Researcher: The target is a CarD family transcriptional regulator from Oscillospiraceae, possibly one domain of it: MLKKGDVISYGTTGVCKVEGECEQTVKGQKKRYIVLKPVHQINSTLYVPVDNDELKTKFKPLLTGDEIEEIIKEMPEESSLWKESSSERAELYSQVLESGDRKRLAQLVRTLYLRQKHLIAKGRHLHSLDERFFKNAENLLFDEFSAVLGISQDEVFDFIETRLSKA

The starting design is an 81-residue minibinder: GELEFRIRIPNPKAEVYLVTIVLPDGKEVELIVSLREDDGDDDDEGRVRVLDVTIDIEEDPEEFRATVEELTDEEVRRFRR

Predicted structure:
């Protein structure tokens, strides 16, 4: 029951604003689509068929402010989810993205941040596989936190750090 | 077959746009499309500026994404040369 103006999470695209529905013509047949605007991709529009129940499972409500506070409290203090095998890391990244589990996503983002910090101190950097996931995951997480908390994406990191310092 | 759709452009700053359509299989289709007025039936928020897009498809794409980019007059001439 999506309405114009709703803000939701959609699959791996992340936070979207619902613009409404439209009709379009596919192979001469009129079909109806839900029109989504990803908040991170201002020039993009996503068209999702109304009559595809499988795709509808990808719509999720945004986290609440209370859920965000709980997620931050549970962030690891060390790179606790780091696995030495790159194939194990790739599998974990895929599982977390597919599940839509924002708590696990946040834990991975924090783990990768701490790992990156550690590597930079030694004059090294993350493997490209990890960097791609980290950037993607951080954007997804920060976009949602930004939307829920009413702060800019640039302010999300400091918000998290402040909460972690008080804990 | 064909996929036909319209993209509404509020407060447009250009007359010609590069439209990139990303299909579920990762294929991209790029088109140069000019704005036009949508004088359809009266649901009458005034006249709406739209991009009419048509692409050939082999299979129904299910979900798809469209990205638009404004083109300058100079860029349009380069693409059409």
């Amino acid at each position: 029951m999506l309405k114009k103006g709703d803000v939701i999470s959609y699959g791996t695209t992340g936070v979207c604003k619902v613009e409404g529905e439209c009709e379009q013509t596919v192979k001469g047949q009129k079909k109806r689509y839900i029109v989504l605007k990803p908040v991170h991709q201002i020039n993009s529009t996503l068209y999702v068929p109304v009559d595809n129940d499988e795709l509808k499972t990808k719509f999720k409500p945004l986290l609440t402010g209370d859920e965000i506070e709980e997620i931050i409290k549970e962030m690891p203090e060390e790179s606790s989810l780091w696995k030495e095998s790159s194939s194990e890391r790739a599998e974990l990244y895929s599982q977390v993205l597919e599940s839509g589990d924002r708590k696990r996503l946040a834990q991975l983002v924090r783990t990768l941040y701490l790992r990156q910090k550690h590597l930079i101190a030694k004059g090294r950097h993350l493997h490209s596989l990890d960097e791609r996931f980290f950037k993607n995951a951080e954007n997804l997480l920060f976009d949602e936190f930004s939307a829920v908390l009413g702060i800019s994406q640039d302010e999300v990191f400091d918000f998290i750090e402040t909460r972690l310092s008080k804990a | 077959g064909e996929l036909e759709f319209r993209i509404r452009i509020p407060n447009p700053k250009a007359e010609v746009y590069l439209v990139t359509i990303v299909l579920p299989d990762g294929k991209e289709v790029e088109l140069i499309v000019s704005l036009r007025e949508d004088d359809g039936d009266d649901d009458d928020e005034g006249r709406v500026r739209v991009l009419d897009v048509t692409i050939d498809i082999e299979e129904d794409p299910e979900e798809f994404r469209a990205t638009v980019e404004e083109l300058t007059d100079e860029e349009v001439r380069r693409f059409r040369r």

How does it sit?

Modeller: Every structure and binding outcome here comes from prediction, not measurement. The binder's first strand pairs with the target backbone at Thr25 and Lys27, and its fifth strand pairs with target Asn43, Thr45 and Tyr47. Binder Phe5 and Phe64 both rest against target Tyr47. An acidic loop leads into the fifth strand, with Asp60 and Glu63 forming salt bridges to target Lys31 and Lys58, respectively.

Researcher: The binder's Pro10, in the first strand, makes no lasting target contact. Tell me if changing proline 10 to lysine compromises binding.

Modeller: No, predicted binding is intact. The lysine also stays clear of the target, which probably explains the tie. The starting design remains the parent, the best so far, on which each swap is made.

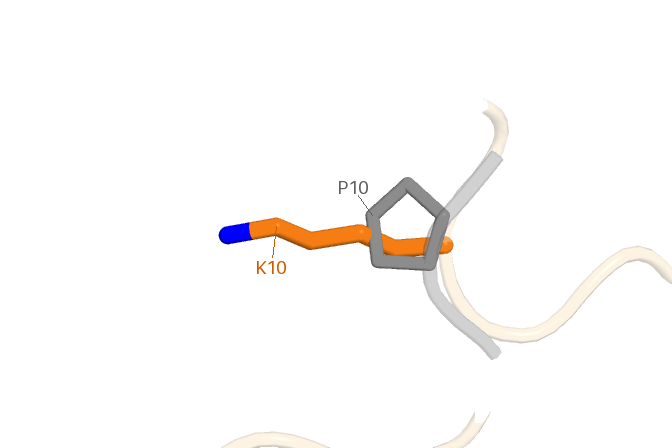
Proline 10 to lysine, with the old side chain gray and the new one orange; target residues, blue in these close-ups, are too distant to draw here. Throughout, dashed lines are the polar contacts of just the one model drawn; the text follows the consensus of the predictions, so the two can differ.

Researcher: In the same strand, Phe5 lies against target Gln24 and Tyr47, and Ile7 grazes Tyr47. Is the design with phenylalanine 5 to tryptophan and isoleucine 7 to valine an improvement over the parent?

Modeller: No, it's a predicted step backward. Tryptophan keeps both partners and hydrogen-bonds to Tyr47, but valine loses touch, and binder Glu58 loses its backbone hydrogen bond to target Lys27. The larger ring may shift the fit, though either swap could be responsible.

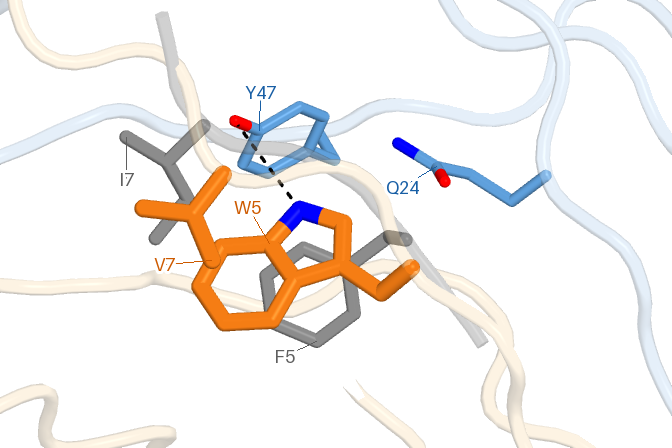
Phenylalanine 5 to tryptophan and isoleucine 7 to valine, with target Gln24 and Tyr47.

Researcher: Loop residue Glu59 brushes target Lys27, while Phe64 sits against target Tyr33 and Tyr47 and pairs with Tyr47's backbone. Are glutamate 59 to tryptophan and phenylalanine 64 to serine likely to be harmful together?

Modeller: Yes, likely very harmful: the prediction finds no reliable placement for the binder. Serine is probably too small and polar to cover the tyrosines, but the bulky tryptophan could also contribute.

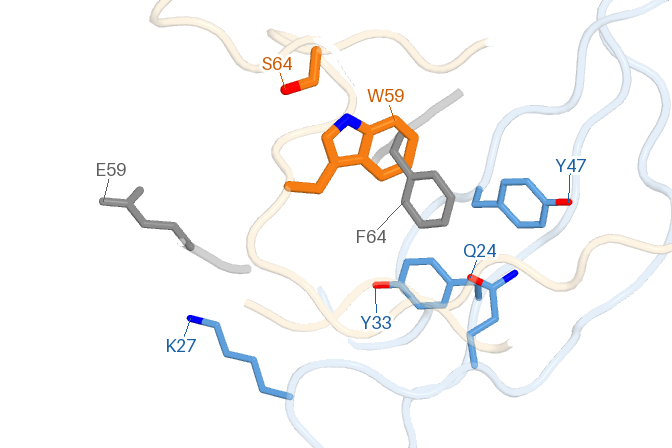
Glutamate 59 to tryptophan and phenylalanine 64 to serine, laid onto the parent's pose, with target Gln24, Lys27, Tyr33 and Tyr47.

Researcher: In the first strand, Leu3 skims target Thr25 and Val26, and Arg6 skims target Tyr47. Tell me if leucine 3 to alanine with arginine 6 to tyrosine compromises binding.

Modeller: No, modelled binding holds about level, and the parent stays. Alanine settles against Val26, and Tyr6 makes a backbone hydrogen bond to target Gln24. Binder Glu4 and Phe5 lose their packing against Thr25 and Tyr47, respectively, so gains and losses may cancel.

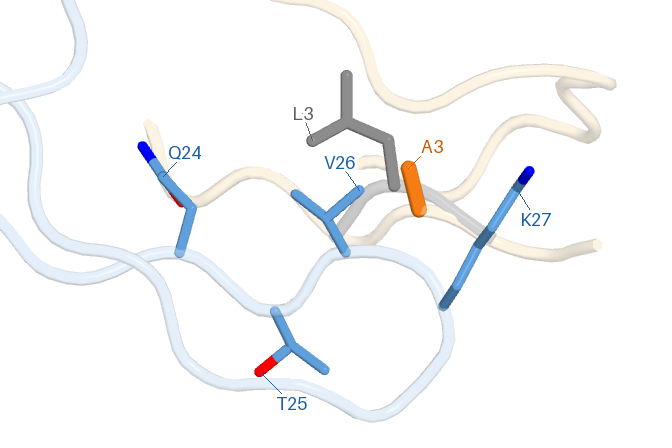
Leucine 3 to alanine, with target Gln24, Thr25, Val26 and Lys27.

Researcher: Besides its salt bridge to target Lys58, loop residue Glu63 hydrogen-bonds to target Tyr10 and leans on Tyr10 and Val48. Is the glutamate 63 to arginine design an improvement?

Modeller: No, it's a large predicted step backward, with no dependable binding arrangement. Arginine brings a positive charge toward Lys58, presumably turning attraction into repulsion.

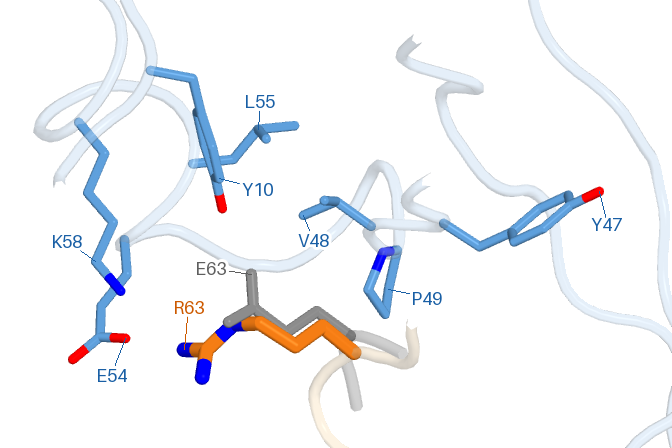
Glutamate 63 to arginine, with target Tyr10, Tyr47, Val48, Pro49, Glu54, Leu55 and Lys58.

Researcher: Back to Phe64, against target Tyr33 and Tyr47. Is phenylalanine 64 to methionine likely to be harmful?

Modeller: No, it's predicted to be beneficial, and this design becomes the parent. Methionine keeps both tyrosine contacts and the backbone pairing, while binder Arg65 gains contact with target Leu46. A flexible hydrophobic chain may fit the tyrosines more comfortably than a rigid ring.

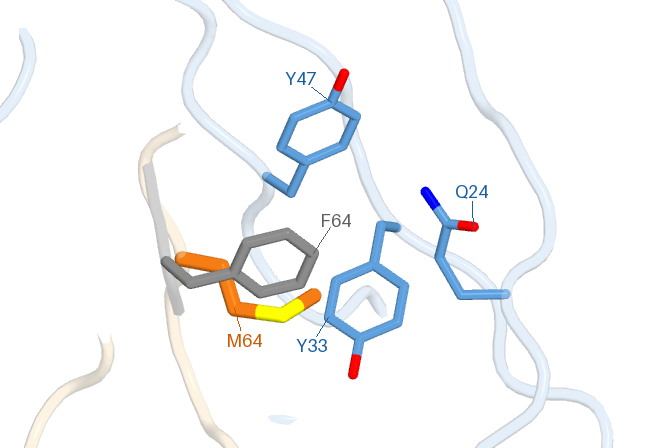
Phenylalanine 64 to methionine, with target Gln24, Tyr33 and Tyr47.

Researcher: Val22, in the second strand, has no persistent target contact. Tell me if valine 22 to threonine compromises binding.

Modeller: No, binding is expected to be intact, without a gain, so valine stays. Threonine is similar in shape, suits strands and likewise stays off the interface.

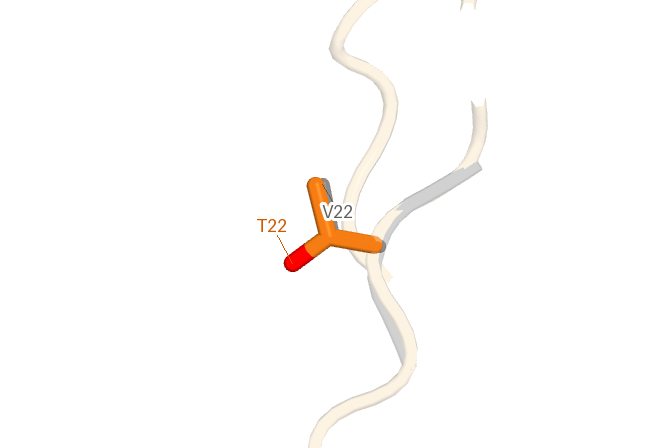
Valine 22 to threonine, with no target residue near enough to draw.

Researcher: Loop residue Glu62 hydrogen-bonds to target Asn52. Is the glutamate 62 to phenylalanine design an improvement over the parent?

Modeller: No, predicted binding falls sharply, and the binder's position becomes uncertain. Phenylalanine's side chain cannot make that hydrogen bond, and its bulk may crowd the loop against the target.

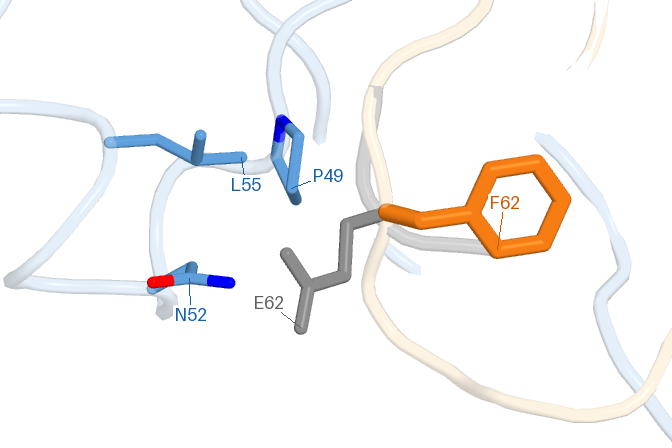
Glutamate 62 to phenylalanine, with target Pro49, Asn52 and Leu55.

Researcher: Leu3 lightly touches target Thr25 and Val26, while Glu4 rests on Thr25 and pairs with its backbone. Is leucine 3 to phenylalanine with glutamate 4 to serine likely to be harmful?

Modeller: Yes, the prediction is for weaker binding. Phenylalanine lies against Val26, but serine loses the Thr25 pairing and only grazes target Gln24. Binder Ile57 and Glu58 also let go of target Lys27. This edge seems to loosen, though neither swap is isolated.

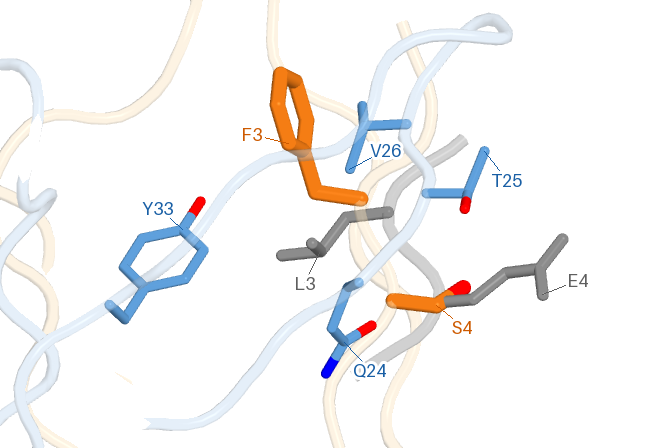
Leucine 3 to phenylalanine and glutamate 4 to serine, with target Gln24, Thr25, Val26 and Tyr33.

Researcher: In this parent, loop residue Asp60 sits against target Val26 and forms salt bridges with target Lys27 and Lys31. Tell me if aspartate 60 to serine compromises binding.

Modeller: Yes, modelled binding is severely compromised. Serine only brushes Val26 and Lys31, and binder Glu4 and Ile57 lose their packing against target Thr25 and Lys27, respectively. The negative charge probably anchors the loop beside the lysines.

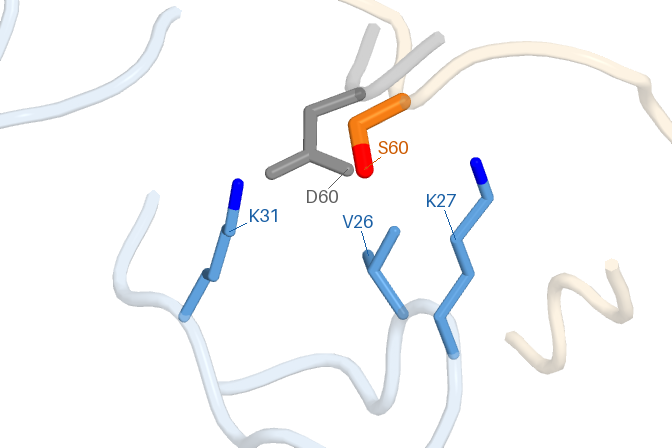
Aspartate 60 to serine, with target Val26, Lys27 and Lys31.

Researcher: Glu63 still engages target Tyr10 and Lys58. Is the glutamate 63 to aspartate design an improvement?

Modeller: No, it's computed to be a step backward. Aspartate keeps the hydrogen bond and salt bridge and also touches target Val48. But binder Ile57, Asp60 and Met64 lose their packing against target Lys27, Val26 and Tyr47, respectively. The shorter chain may pull the loop out of place to reach its partners.

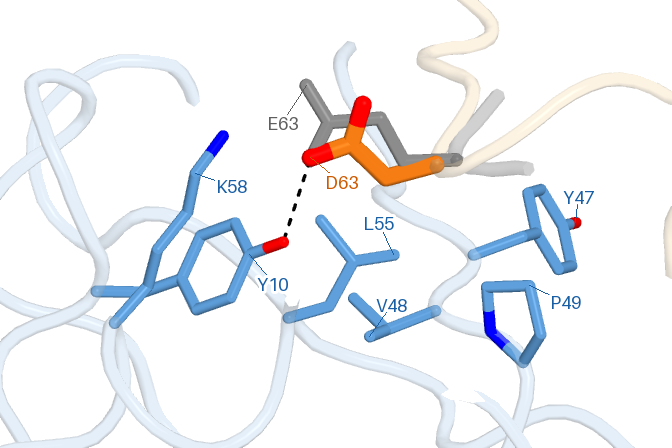
Glutamate 63 to aspartate, with target Tyr10, Tyr47, Val48, Pro49, Leu55 and Lys58.

Researcher: Ile57, in the fourth strand, leans on target Lys27, and Asp60 meets target Val26, Lys27 and Lys31. Is isoleucine 57 to alanine with aspartate 60 to glutamate likely to be harmful?

Modeller: Yes, likely very harmful, as the predicted complex becomes unreliable. Alanine removes hydrophobic surface, and glutamate keeps the charge but lengthens its reach. Either could upset the fit around Lys27.

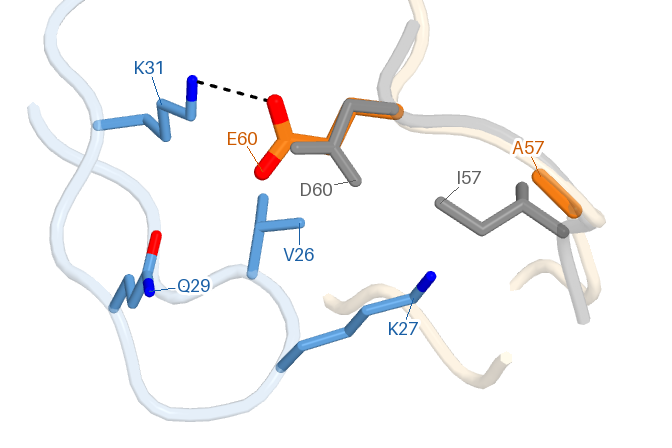
Isoleucine 57 to alanine and aspartate 60 to glutamate, with target Val26, Lys27, Gln29 and Lys31.

Researcher: Glu62 has its hydrogen bond to target Asn52, and Arg81, at the binder's end, makes no regular contact. Tell me if glutamate 62 to glycine with arginine 81 to glutamine compromises binding.

Modeller: It doesn't; the pair strengthens predicted binding and gives the new parent. Glycine lightly touches target Tyr33, Tyr47 and Pro49, Gln81 stays clear, and binder Asp60 loses its salt bridge to target Lys27. The Asn52 bond appears dispensable, so phenylalanine's problem was more plausibly bulk. Glycine may let the loop settle, though its effect can't be separated from glutamine's.

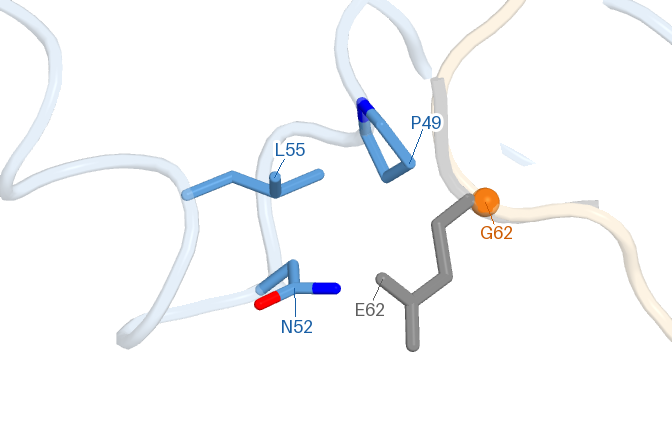
Glutamate 62 to glycine, with target Pro49, Asn52 and Leu55.

Researcher: Glu4 pairs with and rests on target Thr25, and Arg6 now makes a backbone hydrogen bond to target Gln24. Is the design with glutamate 4 to serine and arginine 6 to glutamine an improvement?

Modeller: No, it's a major predicted step backward, with no trustworthy docking. Both designs containing Ser4 fare worse, suggesting that glutamate supports the strand pairing, but each carries another swap.

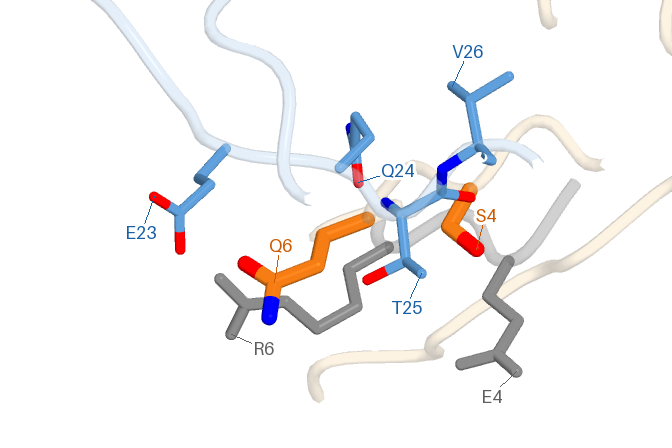
Glutamate 4 to serine and arginine 6 to glutamine, laid onto the parent's pose, with target Glu23, Gln24, Thr25 and Val26.

Researcher: Phe5 lies against target Gln24 and Tyr47, while the binder's Pro24, in a loop, has no stable contact. Is phenylalanine 5 to methionine with proline 24 to alanine likely to be harmful?

Modeller: No, it's predicted to be beneficial, and both swaps join the parent. Methionine keeps the same partners, alanine stays off the target, and binder Pro61 gains contact with target Val26. A slimmer, flexible side chain may suit this spot, consistent with the tryptophan result, but alanine could contribute indirectly.

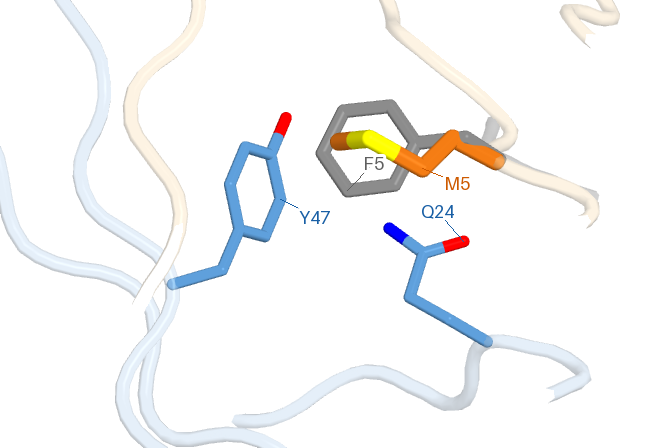
Phenylalanine 5 to methionine, with target Gln24 and Tyr47.

Researcher: Glu63 retains its hydrogen bond and packing with target Tyr10 and its salt bridge to target Lys58. Tell me if glutamate 63 to alanine compromises binding.

Modeller: Yes, predicted binding is badly compromised, and no convincing placement emerges. Alanine offers neither charge nor a hydrogen-bonding side chain. Together with arginine and aspartate, it suggests that both negative charge and length matter here.

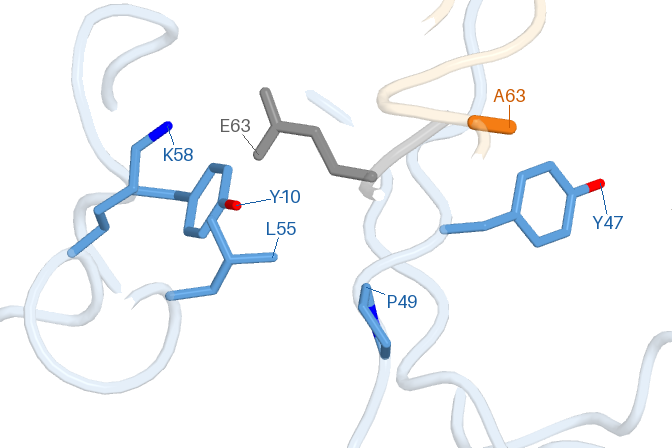
Glutamate 63 to alanine, laid onto the parent's pose, with target Tyr10, Tyr47, Pro49, Leu55 and Lys58.

Researcher: Which design is best overall?

Modeller: The one carrying Met5, Ala24, Gly62, Met64 and Gln81. Its modelled interface is confident, and it is predicted to bind far better than the start: GELEMRIRIPNPKAEVYLVTIVLADGKEVELIVSLREDDGDDDDEGRVRVLDVTIDIEEDPGEMRATVEELTDEEVRRFRQ

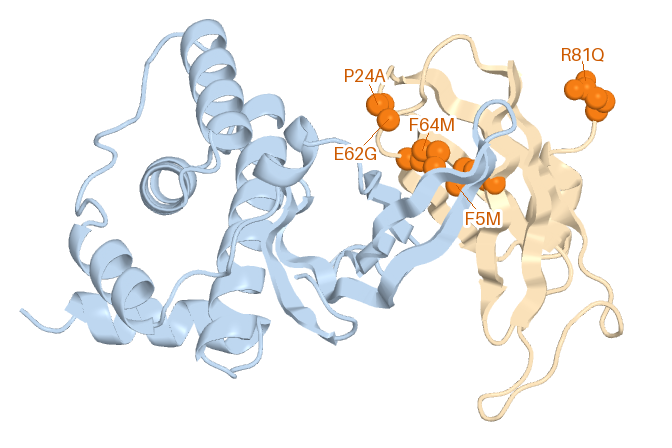
The whole final complex, with the target pale blue, the binder pale orange and side chains that differ from the start as orange spheres.

Researcher: What does this target want from a binder?

Modeller: The predictions favor backbone pairing along two edges: binder positions 2 and 4 with target Lys27 and Thr25, and positions 64, 66 and 68 with target Tyr47, Thr45 and Asn43. Around target Tyr47 they favor flexible hydrophobic side chains, with methionine at 64 and, less certainly, at 5. In the loop they favor aspartate at 60 for target Lys31 and glutamate at 63 for target Tyr10 and Lys58. Paired swaps tentatively support glycine at 62 and keeping Glu4 and Ile57.

They disfavor removing the charge at 60, neutralizing, reversing or shortening Glu63, and placing a bulky ring at 62. Tryptophan at 5 and serine at 64 also look risky, though neither appears as a lone swap.